The target is the REDY-like protein HapK from Actinomycetota: MTRVFFFNRLSEGVEGADYERWVREVDYPKARSIPSVRSYEVIRVDGPLRDSGVDYDYIEVVEIEDLDHYRSDLAALPGREEFVTELRSYVGPADAVHGTLIE

The starting binder is a nanobody, numbered sequentially along its chain: EVQLVESGGGLVQAGGFLRLSCELRGSTSSGIVSAWFRQAPGKEREFVAGMLPNGTTTEFVKGRFTISRDNAKSTVYLQMSSLKPEDTAIYFCARGFSLLLLAKGRGADYWGRGTQVTVSS

Predicted complex (target, then binder):
């Protein structure tokens, strides 16, 4: 199982509570309907664990079948452009990585 | 109490212009997505224009209608130009959290009561 992590910042002038409502009502239903997505969660960053700073507001955690199926499913997603445009109106990506669980 | 108050409607000659206003009044706003809809007699309500949280706009009536906002006045505008008789309708504003849902008639926190626009030949 591949995991994908998106580290996001709130768009200027956007409140976290408004984005979080959008996550529950729009993002979760849409993202969890993608065939290759096994789980999808959004985590609010409450602060750094240590003294070093953290410059992200939210983390998207995605468990996917594999990257090829995920990319194919995203490319074929009905309403993808409108969905991504709305997502980007709330948050902008700071970084993204993918990896494999060490079992 | 939160209310959306539309204004600026009226009778205008074909080829003319109008600017509709939608002011958010009340104690608290829960939505940051703004949209305009219209409904002609005997027709379904249809999406006209919307504005996303970051200011990105979507206009169905391309080249003729423009949505804008003034956050200091909690007001959203619909600038209508090159008006045609087929634009005759009641125009409604809405606030919510998703244009995707609003376009499907869902997810509105508030609707205005509407303002009549009549375009004569």

All structures and outcomes here were computed, and no affinity was measured.

## Step 1: Ser29 and Leu100

Histidine went in place of the binder's Ser29, a CDR1 residue without steady contacts, and isoleucine in place of Leu100, which lay in CDR3 against the target's Glu82, Phe83 and Glu86. The predicted interaction strengthened, and this design became the reference. His29 hydrogen-bonded to the target's Asp18, while Ile100 kept leucine's contacts, including a backbone hydrogen bond to Glu86. The new bond may explain the gain, but neither mutation was isolated.

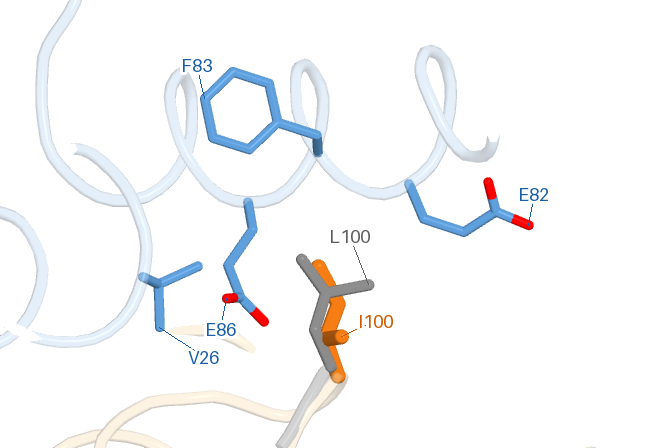
Isoleucine (orange) in place of Leu100 (gray), with the target's Val26, Glu82, Phe83 and Glu86 in blue. Here and below, any dashes link polar atoms that lie close in one sampled model; the discussion ignores those that don't recur across predictions.

## Step 2: Ile100

Serine in place of Ile100 changed that same CDR3 contact. The model put it behind the reference. The backbone bond survived, but the packing against the target vanished, suggesting that nonpolar bulk mattered here.

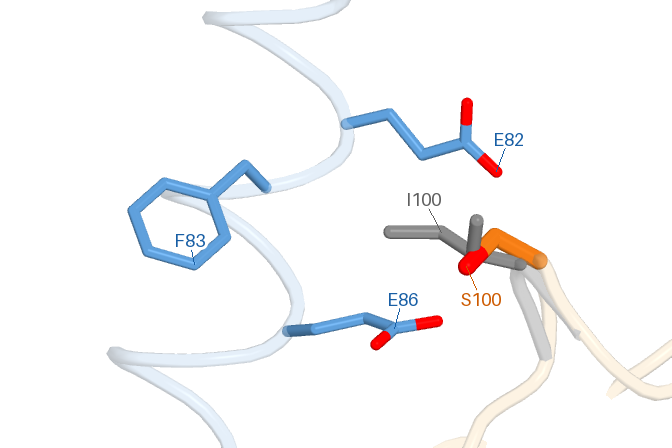
Serine in place of Ile100, beside the target's Glu82, Phe83 and Glu86.

## Step 3: Leu52

Histidine went in place of Leu52, which rested in CDR2 on the target's Thr85, Glu86 and Ser89. Predicted binding was about as before, and leucine stayed. Histidine covered the same residues, so this polar patch apparently accepted either, although the binder's Ile100 lost its backbone bond.

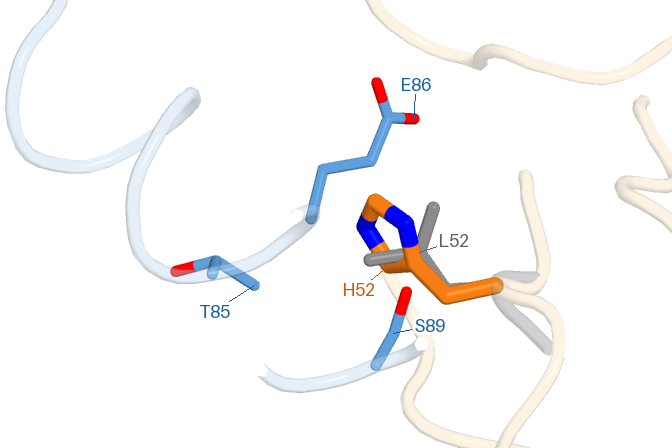
Histidine in place of Leu52, beside the target's Thr85, Glu86 and Ser89.

## Step 4: Ala103

Arginine went in place of Ala103, a CDR3 residue with no lasting contact. It helped predicted binding and joined the reference. Arg103 formed a salt bridge with the target's Glu82, probably because its long, positive side chain reached a carboxylate that alanine could not.

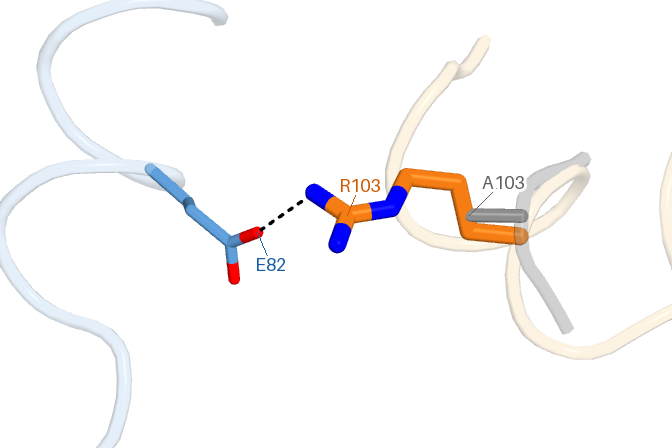
Arginine in place of Ala103, with the target's Glu82.

## Step 5: Ser30 and Pro53

Leucine went in place of both Ser30, which had no steady partner, and Pro53, which sat in CDR2 against the target's Ser89 and Tyr90. The modelled interaction weakened, and neither was kept. Leu30 found no partner either, while Leu53 held Tyr90 but traded Ser89 for the target's Val14. Losing proline's rigidity may have been costly, though the two effects could not be separated.

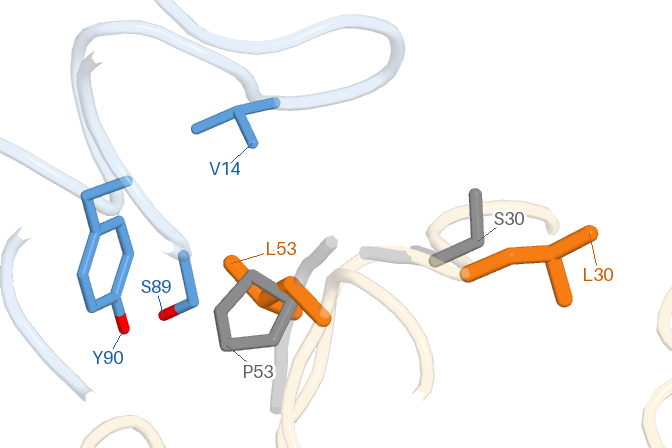
Leucines in place of Pro53 and Ser30, with the target's Val14, Ser89 and Tyr90.

## Step 6: Leu101

Valine went in place of Leu101, the CDR3 residue leaning on the target's Val26. This was a predicted setback, so leucine remained. Valine only grazed Val26, presumably too short to maintain the hydrophobic contact, although the binder's Phe97 now packed there.

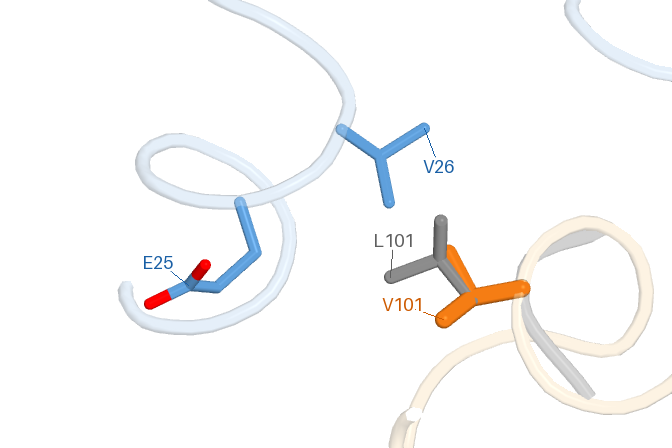
Valine in place of Leu101, near the target's Glu25 and Val26.

## Step 7: Asn54

Leucine went in place of Asn54, which met the target's Ser89 from CDR2. The binder was expected to bind far more loosely, and the mutation was dropped. No reliable pose emerged to explain why. Asparagine's polarity, or its tolerance of tight turns, may have mattered.

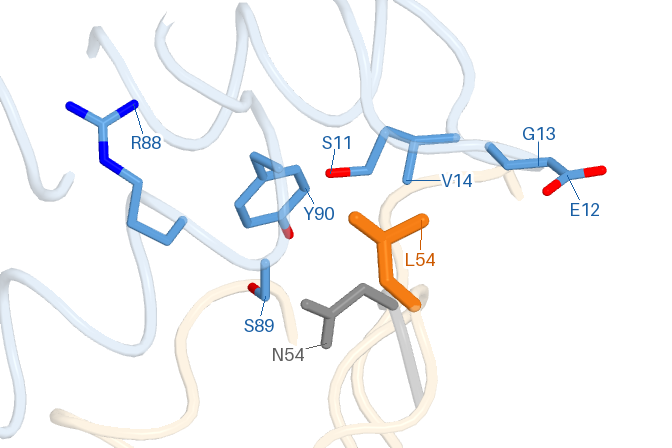
Leucine in place of Asn54, overlaid on the earlier pose near the target's Val14, Arg88, Ser89 and Tyr90.

## Step 8: Asn54 and Ile100

Tyrosine went in place of Asn54, beside the target's Ser89, and glutamate in place of Ile100, against its Glu82 and Glu86. The pair hurt predicted binding badly and was discarded. The model could not place the binder with confidence. A carboxylate among glutamates should be repelled, but losing the asparagine could have been enough.

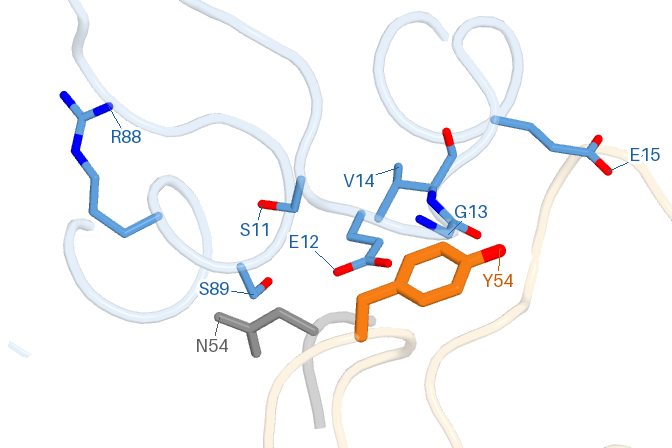
Tyrosine in place of Asn54, overlaid on the earlier pose near the target's Gly13, Val14, Arg88 and Ser89.

## Step 9: Ile100

Valine went in place of Ile100, which still lay on the target's Glu82 and Glu86. The computed interaction was weaker, and isoleucine stayed. Valine kept the backbone bond and the Glu82 contact but no longer packed on Glu86. As with serine, a smaller side chain seemed to cover too little of the helix.

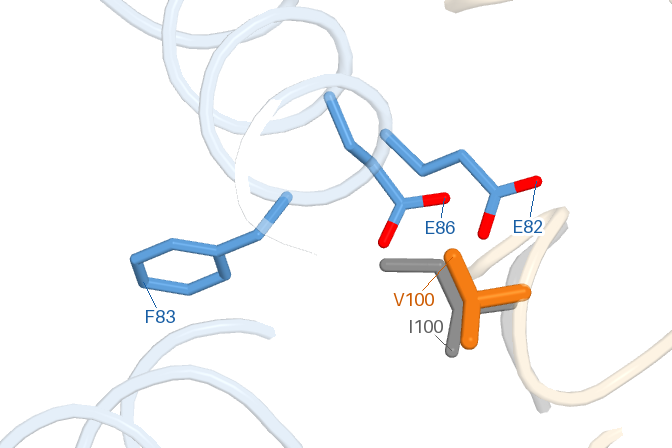
Valine in place of Ile100, beside the target's Glu82, Phe83 and Glu86.

## Step 10: Asp109

Tyrosine went in place of Asp109, the CDR3 residue salt-bridged to the target's Arg21. The prediction improved, making this the new reference. Tyr109 gave up the bridge but both packed against and hydrogen-bonded to the target's Asp18. A broad ring with a hydroxyl was apparently worth more here than the ion pair.

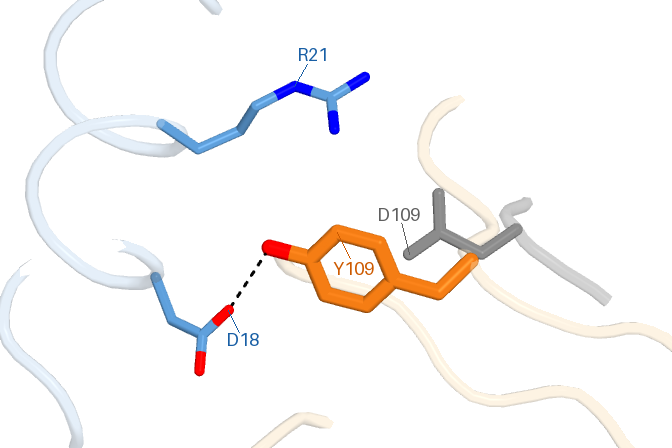
Tyrosine in place of Asp109, with the target's Asp18 and Arg21.

## Step 11: Gly31 and Leu101

Aspartate went in place of Gly31, which brushed the target's Gly13 and Val14 from CDR1, and phenylalanine in place of Leu101, on its Val26. Expected binding became much looser, and both were dropped. Asp31 only skimmed Gly13, and Phe101 still met Val26. However, the binder's Phe97 shifted from the target's Trp22 to Val26, and Tyr109 let go of Asp18. Either mutation might have unsettled the fit.

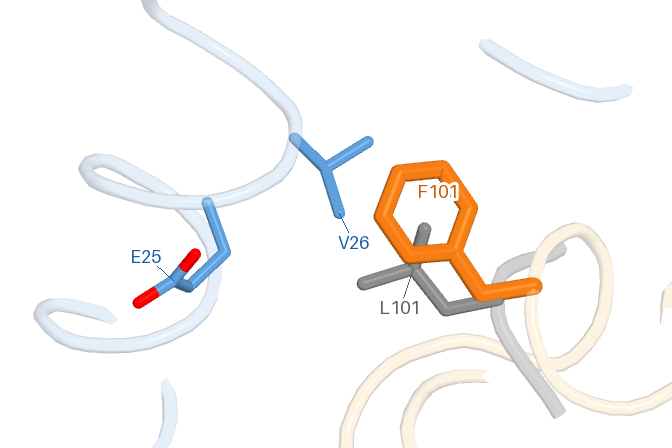
Phenylalanine in place of Leu101, near the target's Glu25 and Val26.

## Step 12: Ile32 and Leu101

Glutamate went in place of Ile32, which lay in CDR1 against the target's Asp18, and aspartate in place of Leu101, on its Val26. Together they did heavy damage to predicted binding, and the reference stood. Glu32 brought negative charge close to Asp18, Asp101 hardly reached Val26, and the binder's Phe97 again left Trp22. Repulsion and lost hydrophobic contact were both plausible causes.

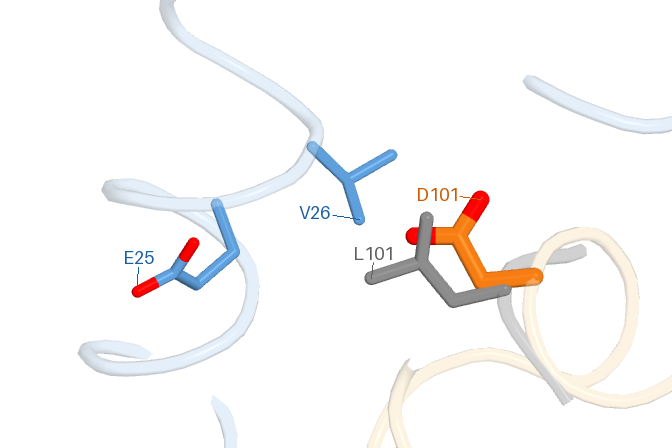
Aspartate in place of Leu101, near the target's Glu25 and Val26.

## Step 13: Ser30

Arginine went in place of Ser30, which now just grazed the target's Gly13 and Asp18. The predicted interaction matched the reference, so serine stayed. Arginine made the same glancing contacts and no salt bridge, suggesting that nearness to an acid was not enough.

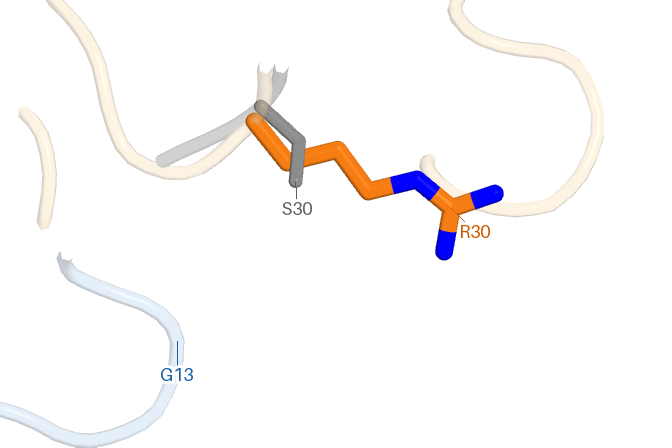
Arginine in place of Ser30, near the target's Gly13.

## Step 14: Ser30 and Ser98

Leucine went in place of the peripheral Ser30, and arginine in place of Ser98, which hydrogen-bonded from CDR3 to the target's Glu86. The prediction fell far behind the reference, and neither was retained. No dependable pose was found. Leu30 had still allowed one in step 5, so suspicion fell on arginine, perhaps too large despite its complementary charge.

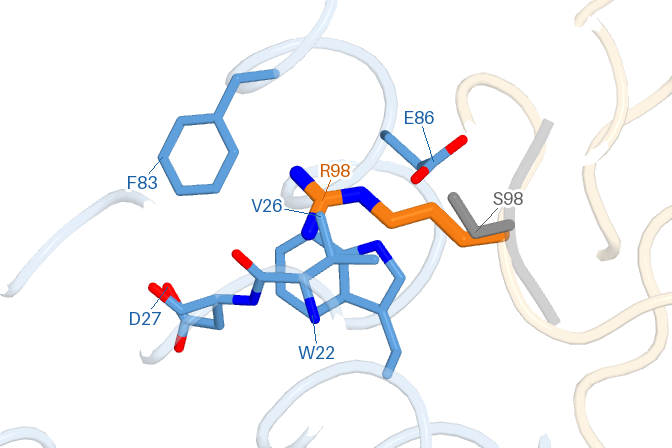
Arginine in place of Ser98, overlaid on the earlier pose among the target's Trp22, Val26, Asp27, Phe83 and Glu86.

## Step 15: Tyr109

Asparagine went in place of Tyr109, which packed on and hydrogen-bonded to the target's Asp18. Binding was predicted to loosen, and tyrosine remained. Asn109 hydrogen-bonded to the target's Arg21 instead. Like the original aspartate, it seemed too short to give what the ring gave at Asp18.

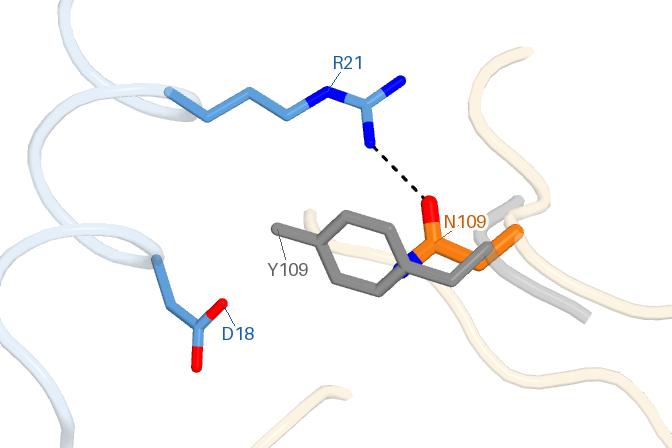
Asparagine in place of Tyr109, with the target's Asp18 and Arg21.

## Step 16: His29 and Leu52

Serine returned in place of His29, a partner of the target's Asp18, and proline went in place of Leu52, over its Thr85, Glu86 and Ser89. Modelled binding suffered severely, and both were rejected. The complex had no trustworthy pose. The starting design had docked with Ser29, so a proline directly before the binder's Pro53, possibly distorting CDR2, was the likelier cause.

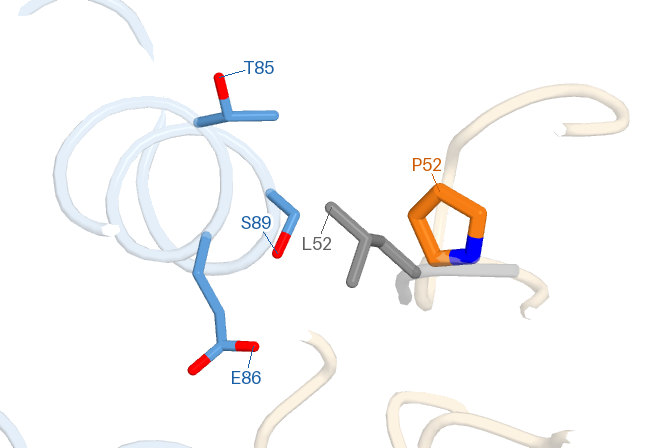
Proline in place of Leu52, overlaid on the earlier pose beside the target's Thr85, Glu86 and Ser89.

## Step 17: Asn54

Tyrosine in place of Asn54, next to the target's Ser89, was now tried alone. The predicted interaction was far weaker, and asparagine stayed. Again the binder could not be reliably placed, so tyrosine could account for step 8 without the glutamate. Taken with leucine, this suggested that larger, less polar residues fitted poorly here.

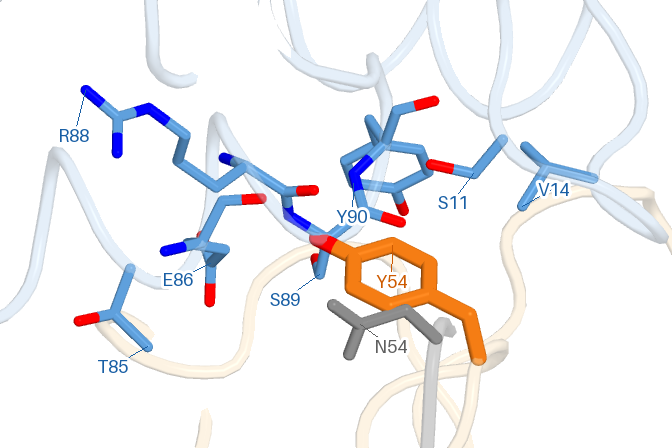
Tyrosine in place of Asn54, overlaid on the earlier pose near the target's Val14, Glu86, Arg88, Ser89 and Tyr90.

## Step 18: Ser98

Isoleucine went in place of Ser98, the hydrogen-bond partner of the target's Glu86. It was a large computed setback and was dropped. No convincing pose remained to inspect, but isoleucine lacks the hydroxyl and probably crowded the site.

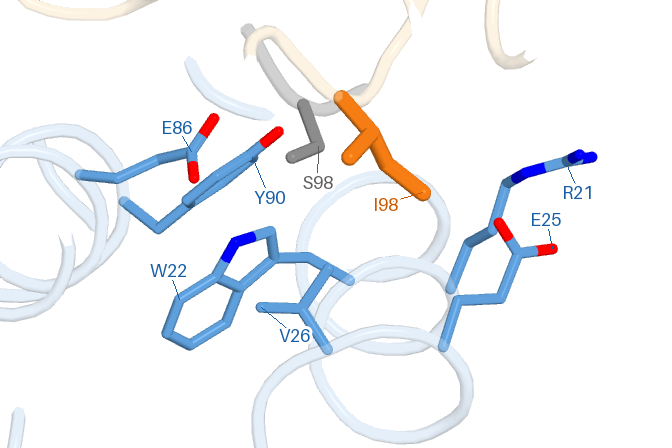
Isoleucine in place of Ser98, among the target's Trp22, Val26, Glu86 and Tyr90.

## Step 19: Ser98

Tryptophan went in place of Ser98, at the same contact with the target's Glu86. Expected binding was far looser, and serine was kept. Once more the pose was uncertain. Every replacement here was bulkier than serine, which suggested a tight space suited to a small hydrogen-bond donor.

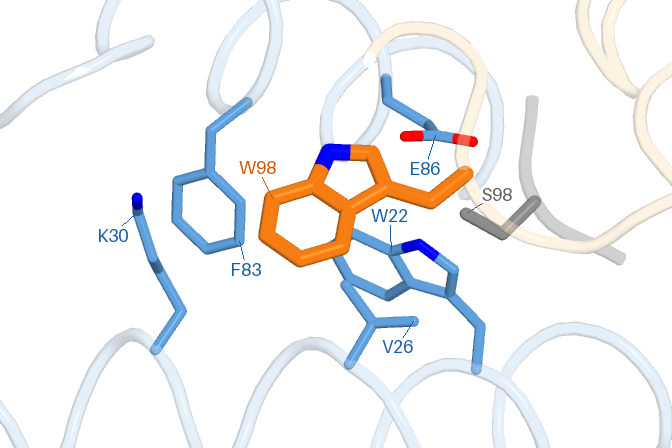
Tryptophan in place of Ser98, among the target's Trp22, Val26, Lys30, Phe83 and Glu86.

## What the target wants

The best design was that of step 10, carrying His29, Ile100, Arg103 and Tyr109. It had a confident modelled interface and was predicted to bind far better than the starting nanobody.

Its sequence: EVQLVESGGGLVQAGGFLRLSCELRGSTHSGIVSAWFRQAPGKEREFVAGMLPNGTTTEFVKGRFTISRDNAKSTVYLQMSSLKPEDTAIYFCARGFSLILLRKGRGAYYWGRGTQVTVSS

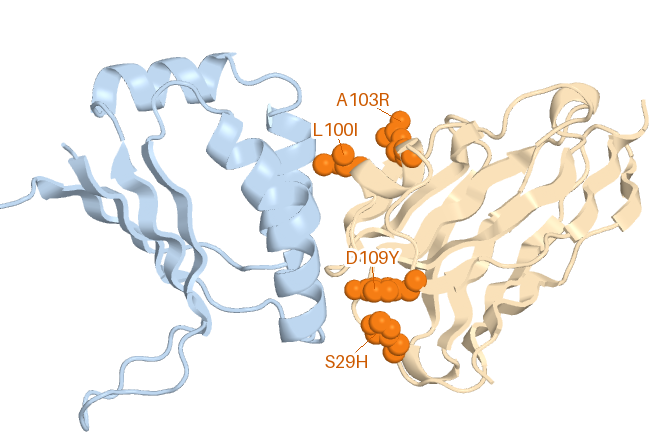
The final complex, with the target pale blue, the binder pale orange and the mutated side chains as orange spheres.

The predictions favored a binder engaging two helical stretches of the target. On the first, the target's Asp18 was met by the binder's His29 and Tyr109, which offered rings and hydrogen bonds, and by nonpolar Ile32. Binder position 101 preferred leucine to valine against the target's Val26. The binder's Phe97, never mutated, lay across the target's Arg21, Trp22 and Glu25.

On the second stretch, the target's Glu86 took hydrogen bonds from the binder's small Ser98 and the backbone of Leu99 and Ile100. Binder position 100 needed an aliphatic side chain larger than valine, and position 103 benefited from arginine reaching the target's Glu82. Around the target's Ser89, the predictions favored keeping the binder's Asn54 and probably Pro53, while position 52 accepted leucine or histidine.

They argued most clearly against bulk at binder positions 54 and 98, and against shortening 100, 101 or 109. Proline at 52 and acidic residues at 31, 32, 100 or 101 also looked unfavorable, though each was seen only alongside another mutation.